The target is a nucleoside deaminase from Ruegeria.

Target sequence: MRELDLQHLRETIRIAKESRQAGNHPFGATLVDPNGDVLIRSGNSYKDNKGVGHAELNVAREASRLYDFEFLEKCTLYSSVEPCCMCAGACYWAGIGTVVYGMTEKRLAVLTGDNQENLTLDMPCEAVFSVGQRHVETRGPFSEIEDEVAEGHRGFWQ

Starting nanobody, numbered sequentially along the chain: QVQLVESGGGLVQAGGSLRLACIASGRTSSIRIMAWFRQAPGKEREFVAAIGSLGAPTYYGESVKGRFTISRDNAKNTVYLQMNRLKPEDTAVYFCAASTVLQVVFSGEDGFDFWGQGTQVTVSS

A model of the two together, with the target as the first chain:
Amino acid sequence: MRELDLQHLRETIRIAKESRQAGNHPFGATLVDPNGDVLIRSGNSYKDNKGVGHAELNVAREASRLYDFEFLEKCTLYSSVEPCCMCAGACYWAGIGTVVYGMTEKRLAVLTGDNQENLTLDMPCEAVFSVGQRHVETRGPFSEIEDEVAEGHRGFWQ
Amino acid sequence: QVQLVESGGGLVQAGGSLRLACIASGRTSSIRIMAWFRQAPGKEREFVAAIGSLGAPTYYGESVKGRFTISRDNAKNTVYLQMNRLKPEDTAVYFCAASTVLQVVFSGEDGFDFWGQGTQVTVSS
């Protein structure tokens, strides 16, 4: 379980690097089925969608269009950074059963500071999930992954 | 295990149209997205358009929106690119690409595992 989580989280870090190289924010997310196969991948889409162009939202939105609730309950969304309350809500409403993240949003806030493109919310995704009528399992942060994620943000937020 | 073959390239005058086709063969049932990229001499490969395996969603690069249309015929495992109102700037080798993973944001060629050999499109003034 942990080894597979690390593998999938590192894939989100690769996606985050691609996203940064393309001029978007350094975030990545994937949807993974019960067999461990990646179904959907996305980086950030700030260039086109601005503040709502989050990687997790992009993944959850498409997942909801393509798969029914029963299937998504068995799927896992992996994210390089802890989903904010918007993205946690998107995962909840899509029916995604498990959310795994590398670096906390609180640590992200330290890296972004007062950058106007990411005035970070301070609400853990578990706080969002805990008030829902269905269970969403969360795993994270992963200490080794946090450092790898943070490295990809170096120099980006000034 | 997936092979992609492009066709339909050629020489056309500015303002004209071409229709490219990409036929997929092999283990095509696992493909979730197919896309077109292009590469002009001395430039990096540029995303043109993509289509999910169910005929949706569709995505377009900014420089081709409104002029190009991507579509697919699942019975033939074929994706088409209808290119209208062609400009000299559209001159490039056009590549078909495919992935077993649906992409939502296109940041260059990352995430595509299967590629065709390319077909030349030349738009003359």

Every effect reported here rests on how a structure prediction model scored the interface, so structures and outcomes alike were computed rather than measured.

Round 1 made V101F/D110E/G111L, all in the nanobody's CDR3. V101 had rested against the target's V38, I40 and R41, D110 had sat close to the like-charged target residue E18, and G111 had only grazed the target's R41. Predicted affinity was far lower than for the starting design, which remained the template. The variant had no reliable placement on the target, leaving no new contacts to read. Phenylalanine may have been too large for the valine's site, and glutamate kept the negative charge near E18, but neither could be blamed individually.

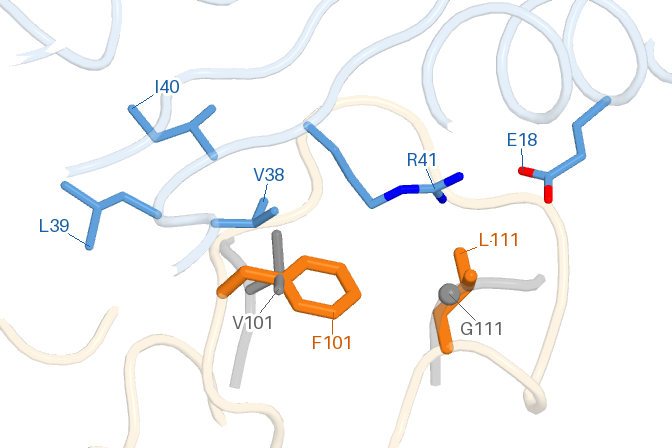
V101F and G111L near target residues E18, V38, I40 and R41, with old side chains in gray, new ones in orange and the target in blue. Throughout, dashed lines are the polar contacts of just the one model drawn; the text counts only contacts that most of the models share.

Round 2 tried L54Q/V104G/S107G. L54, in CDR2, had no consistent contact, and S107 brushed the target's E18 and A22. V104 formed a backbone hydrogen bond with the target's R41 and packed against its S42, N58 and E62. The variant came out far behind in the prediction, and no dependable complex emerged. Glycine at 104 removed a packing side chain, and two new glycines may have made CDR3 too flexible to hold its shape.

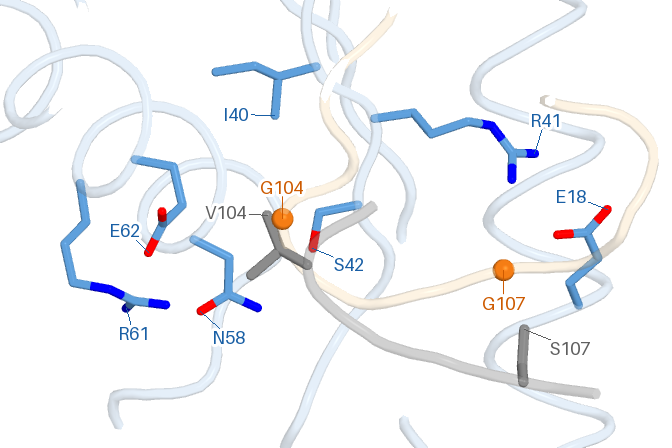
V104G and S107G with target residues E18, R41, S42, N58 and E62.

In round 3, V101T/V104Y/D110E changed the valine on the target's V38, I40 and R41, the valine on its S42, N58 and E62, and the aspartate beside its E18. By the score this was greatly inferior to the template, and the model could not settle on a binding mode. Threonine has valine's shape but brings a hydroxyl to a partly nonpolar patch, while tyrosine needs much more room than valine. Either could have contributed, as could the longer acid.

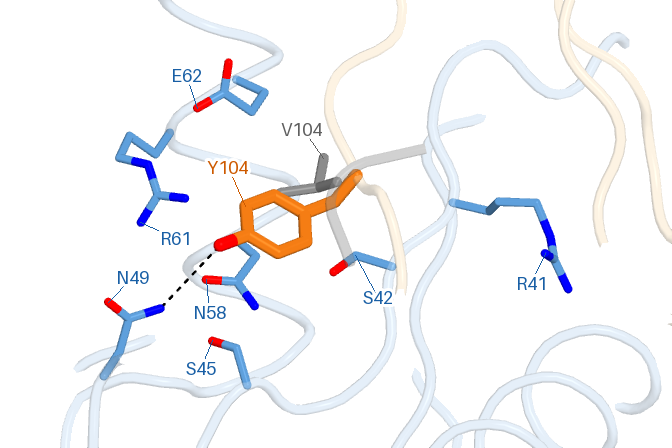
V104Y among target residues R41, S42, N58 and E62.

Round 4 tested V104I alone, adding one carbon to the side chain that lay on the target's S42, N58 and E62. Predicted binding was essentially unchanged, and the template was kept. Isoleucine preserved those contacts and the backbone bond to R41, and it also reached the target's I40. Both residues branch at the beta carbon and suit an extended backbone, which probably explained the tolerance. An extra contact did not in itself make a better design.

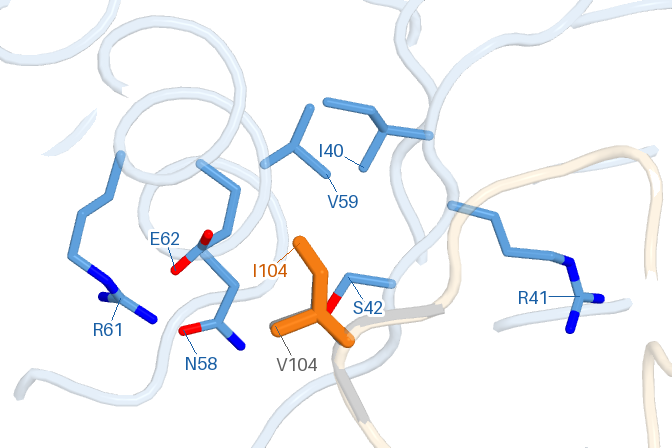
V104I with target residues I40, R41, S42, N58 and E62.

Round 5 combined Y59R/L102A/V104W. Y59, in CDR2, had lightly touched the target's E62. L102 had packed on the target's I40 and made backbone hydrogen bonds with its L39 and R41, pairing with that strand alongside V104. Predicted affinity fell steeply, and the nanobody's position became uncertain. Alanine can make the same backbone bonds but covers little of I40, and tryptophan may have been too bulky at 104 to let the two backbones meet.

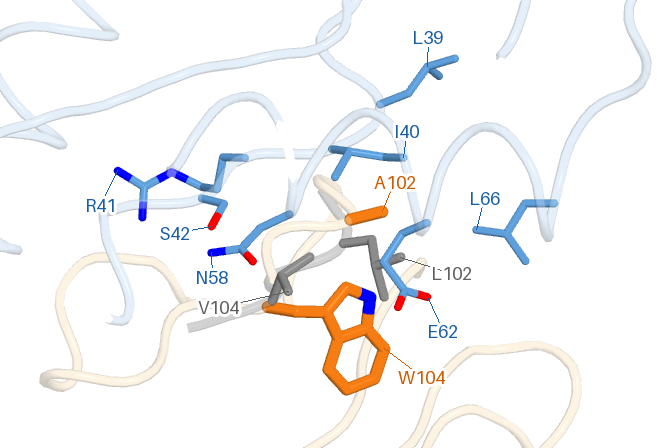
V104W and L102A, laid onto the template's pose, with target residues L39, I40, R41, S42 and E62.

Round 6 made D110S, removing the negative charge that sat against the target's E18. The variant came out about level with the template and was not adopted. The serine made only glancing contact with the target's E18 and R41. Relieving a like-charge pair might be expected to help, so the repulsion was perhaps mild, or its removal was offset by lost packing.

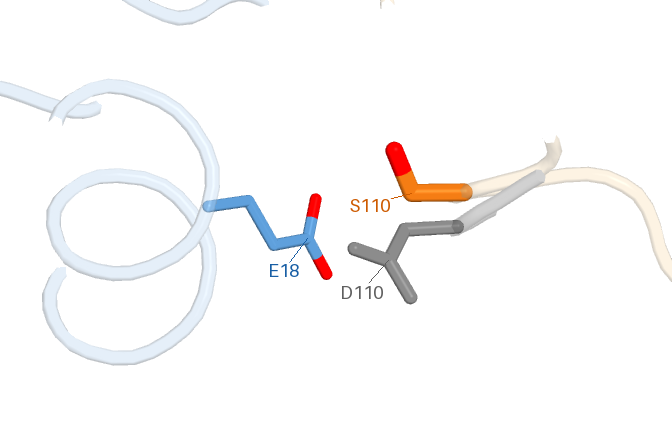
D110S beside target residue E18.

The mutations of round 7 were R32S/P57W/G111Y. R32, in CDR1, had leaned on the target's L39, while P57 in CDR2 and G111 in CDR3 had just skimmed the target's E62 and R41, respectively. Predicted binding was sharply reduced, with no trustworthy pose to inspect. The set removed a long contacting side chain and put large rings in place of proline and glycine, two residues that often shape loops. Which change mattered could not be told.

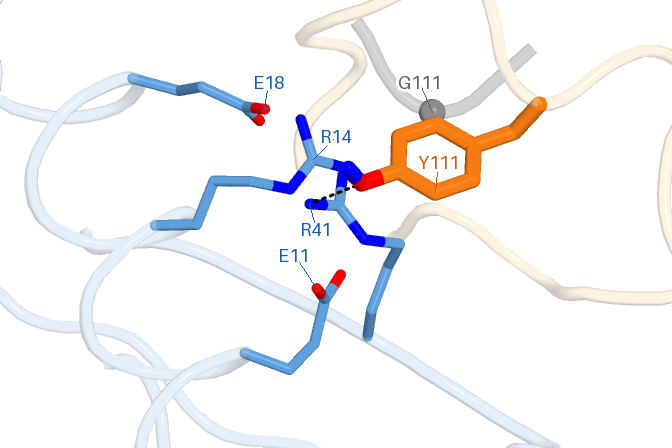
G111Y near target residues E11, R14, E18 and R41.

Round 8 returned to the aspartate next to the target's E18 with D110V. The score hardly distinguished it from the template, which stayed in place. Valine packed against E18 without the like charge. Since acidic, small polar and nonpolar side chains all fared similarly here, position 110 appeared to contribute little.

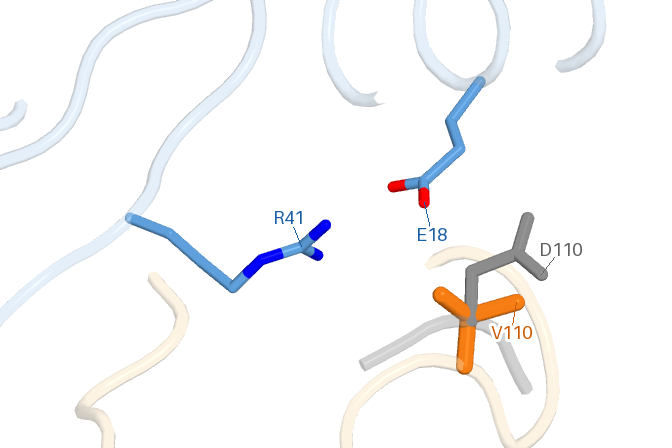
D110V with target residues E18 and R41.

Round 9 introduced V105Q at a CDR3 residue that had loosely bordered the target's N24, N58 and the stretch from S42 to S45. Predicted affinity was lower, and the mutation was dropped. The glutamine packed more closely on the target's G43, N44 and S45 but gained no hydrogen bond. A likely explanation was that a longer polar side chain crowded this spot and gave up contact with water without compensation.

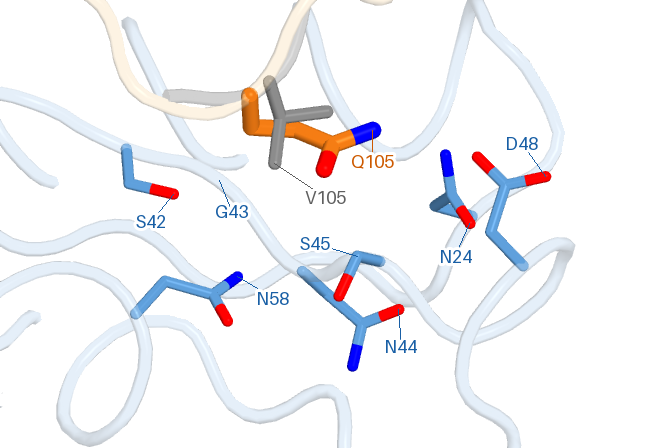
V105Q with target residues N24, G43, N44, S45 and N58.

In round 10, S107I replaced the serine that had been in faint contact with the target's E18 and A22. The prediction put it roughly even with the template, and it was not carried forward. The isoleucine found no lasting partner, yet contacts moved elsewhere. The nanobody's R32 left the target's L39 for L66 and Y67, its L54 reached L66, and its V104 lost N58 and E62. These gains and losses may have cancelled.

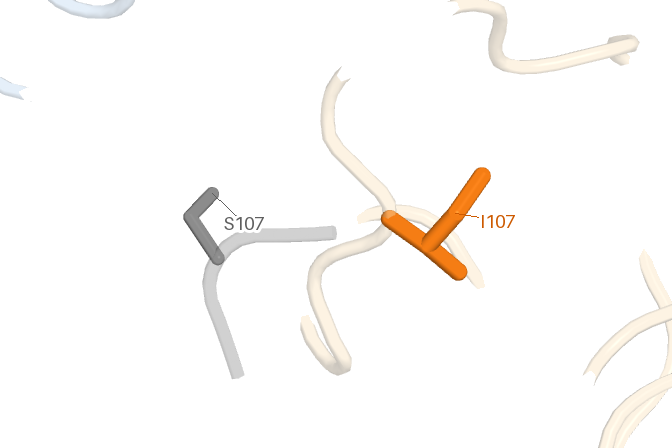
S107I, with the old nanobody laid onto the new pose and no target residue near enough to draw.

Round 11 made T100D/L102Y/V104L in CDR3. T100 had been at the fringe of the target's V38, while L102 and V104 paired with the target strand and packed on its I40 and on its S42, N58 and E62, respectively. This variant was inferior by the score, so the starting design continued as the template. The backbone bonds survived, Y102 added the target's L66, and L104 added its I40 and V59. D100 remained marginal, and the nanobody's R32 lost the target's L39. The contacts did not clearly explain the decline, although leucine lacks the beta branching that may suit position 104.

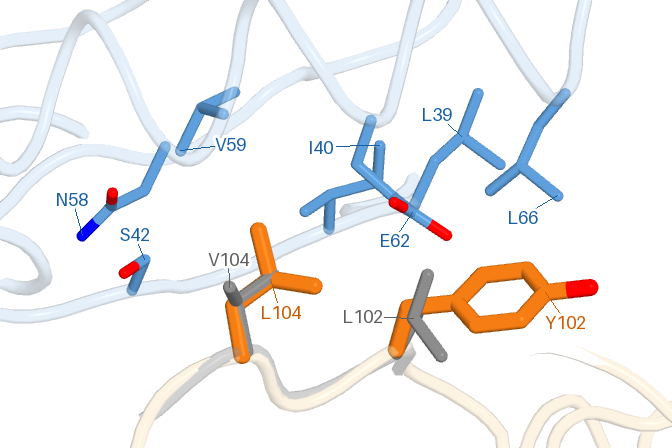
V104L and L102Y with target residues L39, I40, S42, V59, E62 and L66.

Round 12 brought together V104I/V105G/G111Y. V104 had packed on the target's S42, N58 and E62, V105 had lain loosely along its S42 to S45 stretch, and G111 had scarcely met its R41. Predicted binding was improved, and this variant became the template. I104 again added I40, G105 had no regular contact, and Y111 hydrogen-bonded to the target's E18 while packing on E18 and R41. The pose shifted too: the nanobody's D110 left E18, R32 moved from the target's L39 to L66, and L54 settled on the target's R65 and L66.

Tyrosine plausibly suited this charged surface because its ring can cover long side chains while its hydroxyl bonds to their tips, and glycine may have given the loop room to adjust. However, V104I had been neutral alone and G111Y had been part of the large loss in round 7, so the credit belonged to the combination.

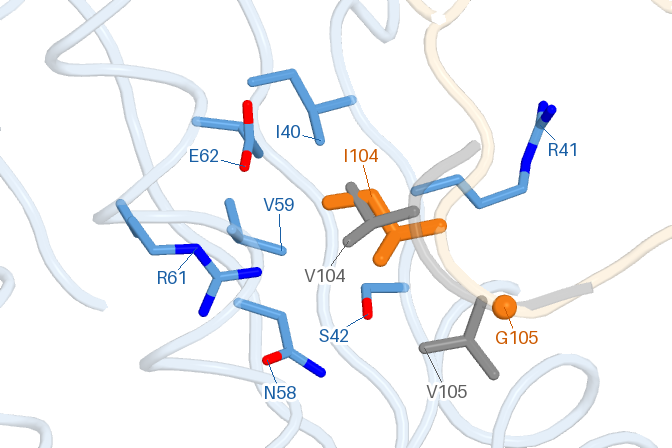
V104I and V105G with target residues I40, R41, S42, N58 and E62.

Round 13 applied L54F/L102R/I104T to the new template. There, L54 lay on the target's R65 and L66, L102 on its I40 and E62, and I104 on its I40, S42, N58 and E62. The variant fell far behind in the prediction and could not be placed with confidence. Arginine and threonine made the strand-pairing segment more polar, probably at the expense of packing on I40, and the larger ring at 54 may also have fitted poorly.

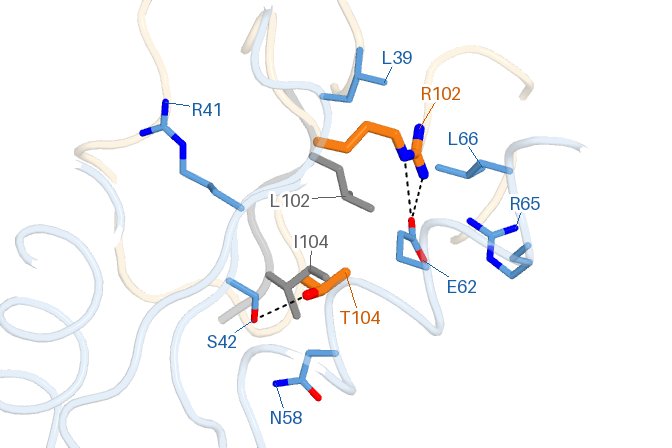
I104T and L102R with target residues R41, S42, N58, E62 and L66.

Round 14 tried V101R/F106H/Y111E. V101 had covered the target's V38, I40 and R41, F106 had packed on its I15, E18, S19 and S42, and Y111 had bonded to its E18. Predicted affinity was much lower, no convincing complex formed, and the template stood. In the template's pose, R101 would have approached the target's R41 and E111 its E18, creating two like-charge pairs. Histidine would also have offered a less hydrophobic cover for I15.

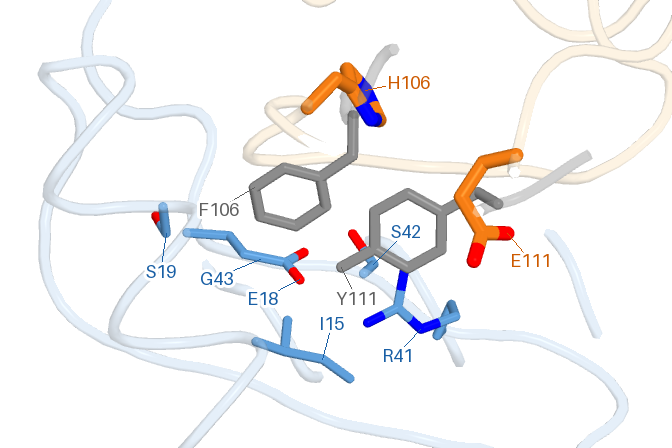
F106H and Y111E with target residues I15, E18, S19, R41 and S42.

Round 15 made Q103L, between the two strand-pairing residues of CDR3, where the glutamine had only slight contact with the target's R41 in the current template. The variant came out ahead in the prediction and became the template. Leucine packed on R41, probably because the nonpolar stem of an arginine is a good partner for an aliphatic side chain. As the only mutation in the round, it could be credited with the gain.

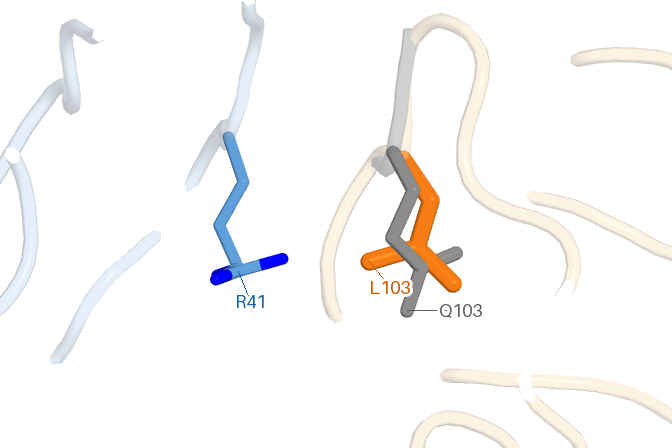
Q103L against target residue R41.

The best design overall carried Q103L/V104I/V105G/G111Y. It was far superior to the start by the score, although its predicted interface was only moderately confident.

Final sequence: QVQLVESGGGLVQAGGSLRLACIASGRTSSIRIMAWFRQAPGKEREFVAAIGSLGAPTYYGESVKGRFTISRDNAKNTVYLQMNRLKPEDTAVYFCAASTVLLIGFSGEDYFDFWGQGTQVTVSS

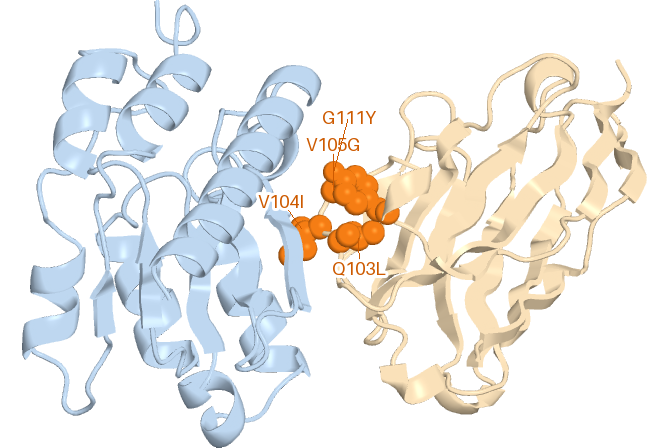
The whole final complex, with the target in pale blue, the nanobody in pale orange and the side chains that differ from the start as orange spheres.

The predictions favored a CDR3 that paired with the target's L39 to R41 strand through the backbones of residues 102 and 104, with aliphatic side chains along that segment: V101, L102, L103, and valine or isoleucine at 104. The target's R41 was central, offering backbone bonds and a side chain to pack against. In the best design, the nanobody's F106 covered the target's I15 and E18, and its Y111 hydrogen-bonded to the target's R14, E18 and R41. At the other edge, the nanobody's R32 and L54 rested on the target's L66, with R32 also bonding to the target's Y67.

The predictions were largely indifferent to the single changes at nanobody positions 107 and 110, and they disfavored glutamine at 105, where the best design had glycine. They also went against variants with aromatic rings, glycine, threonine or leucine at 104, or with charged or aromatic residues at 101 or 102, though those changes were only seen in combinations. Overall, they favored keeping the strand pairing intact, flanking it with compact nonpolar side chains, and meeting the target's E18 and R41 with an uncharged ring able to hydrogen-bond.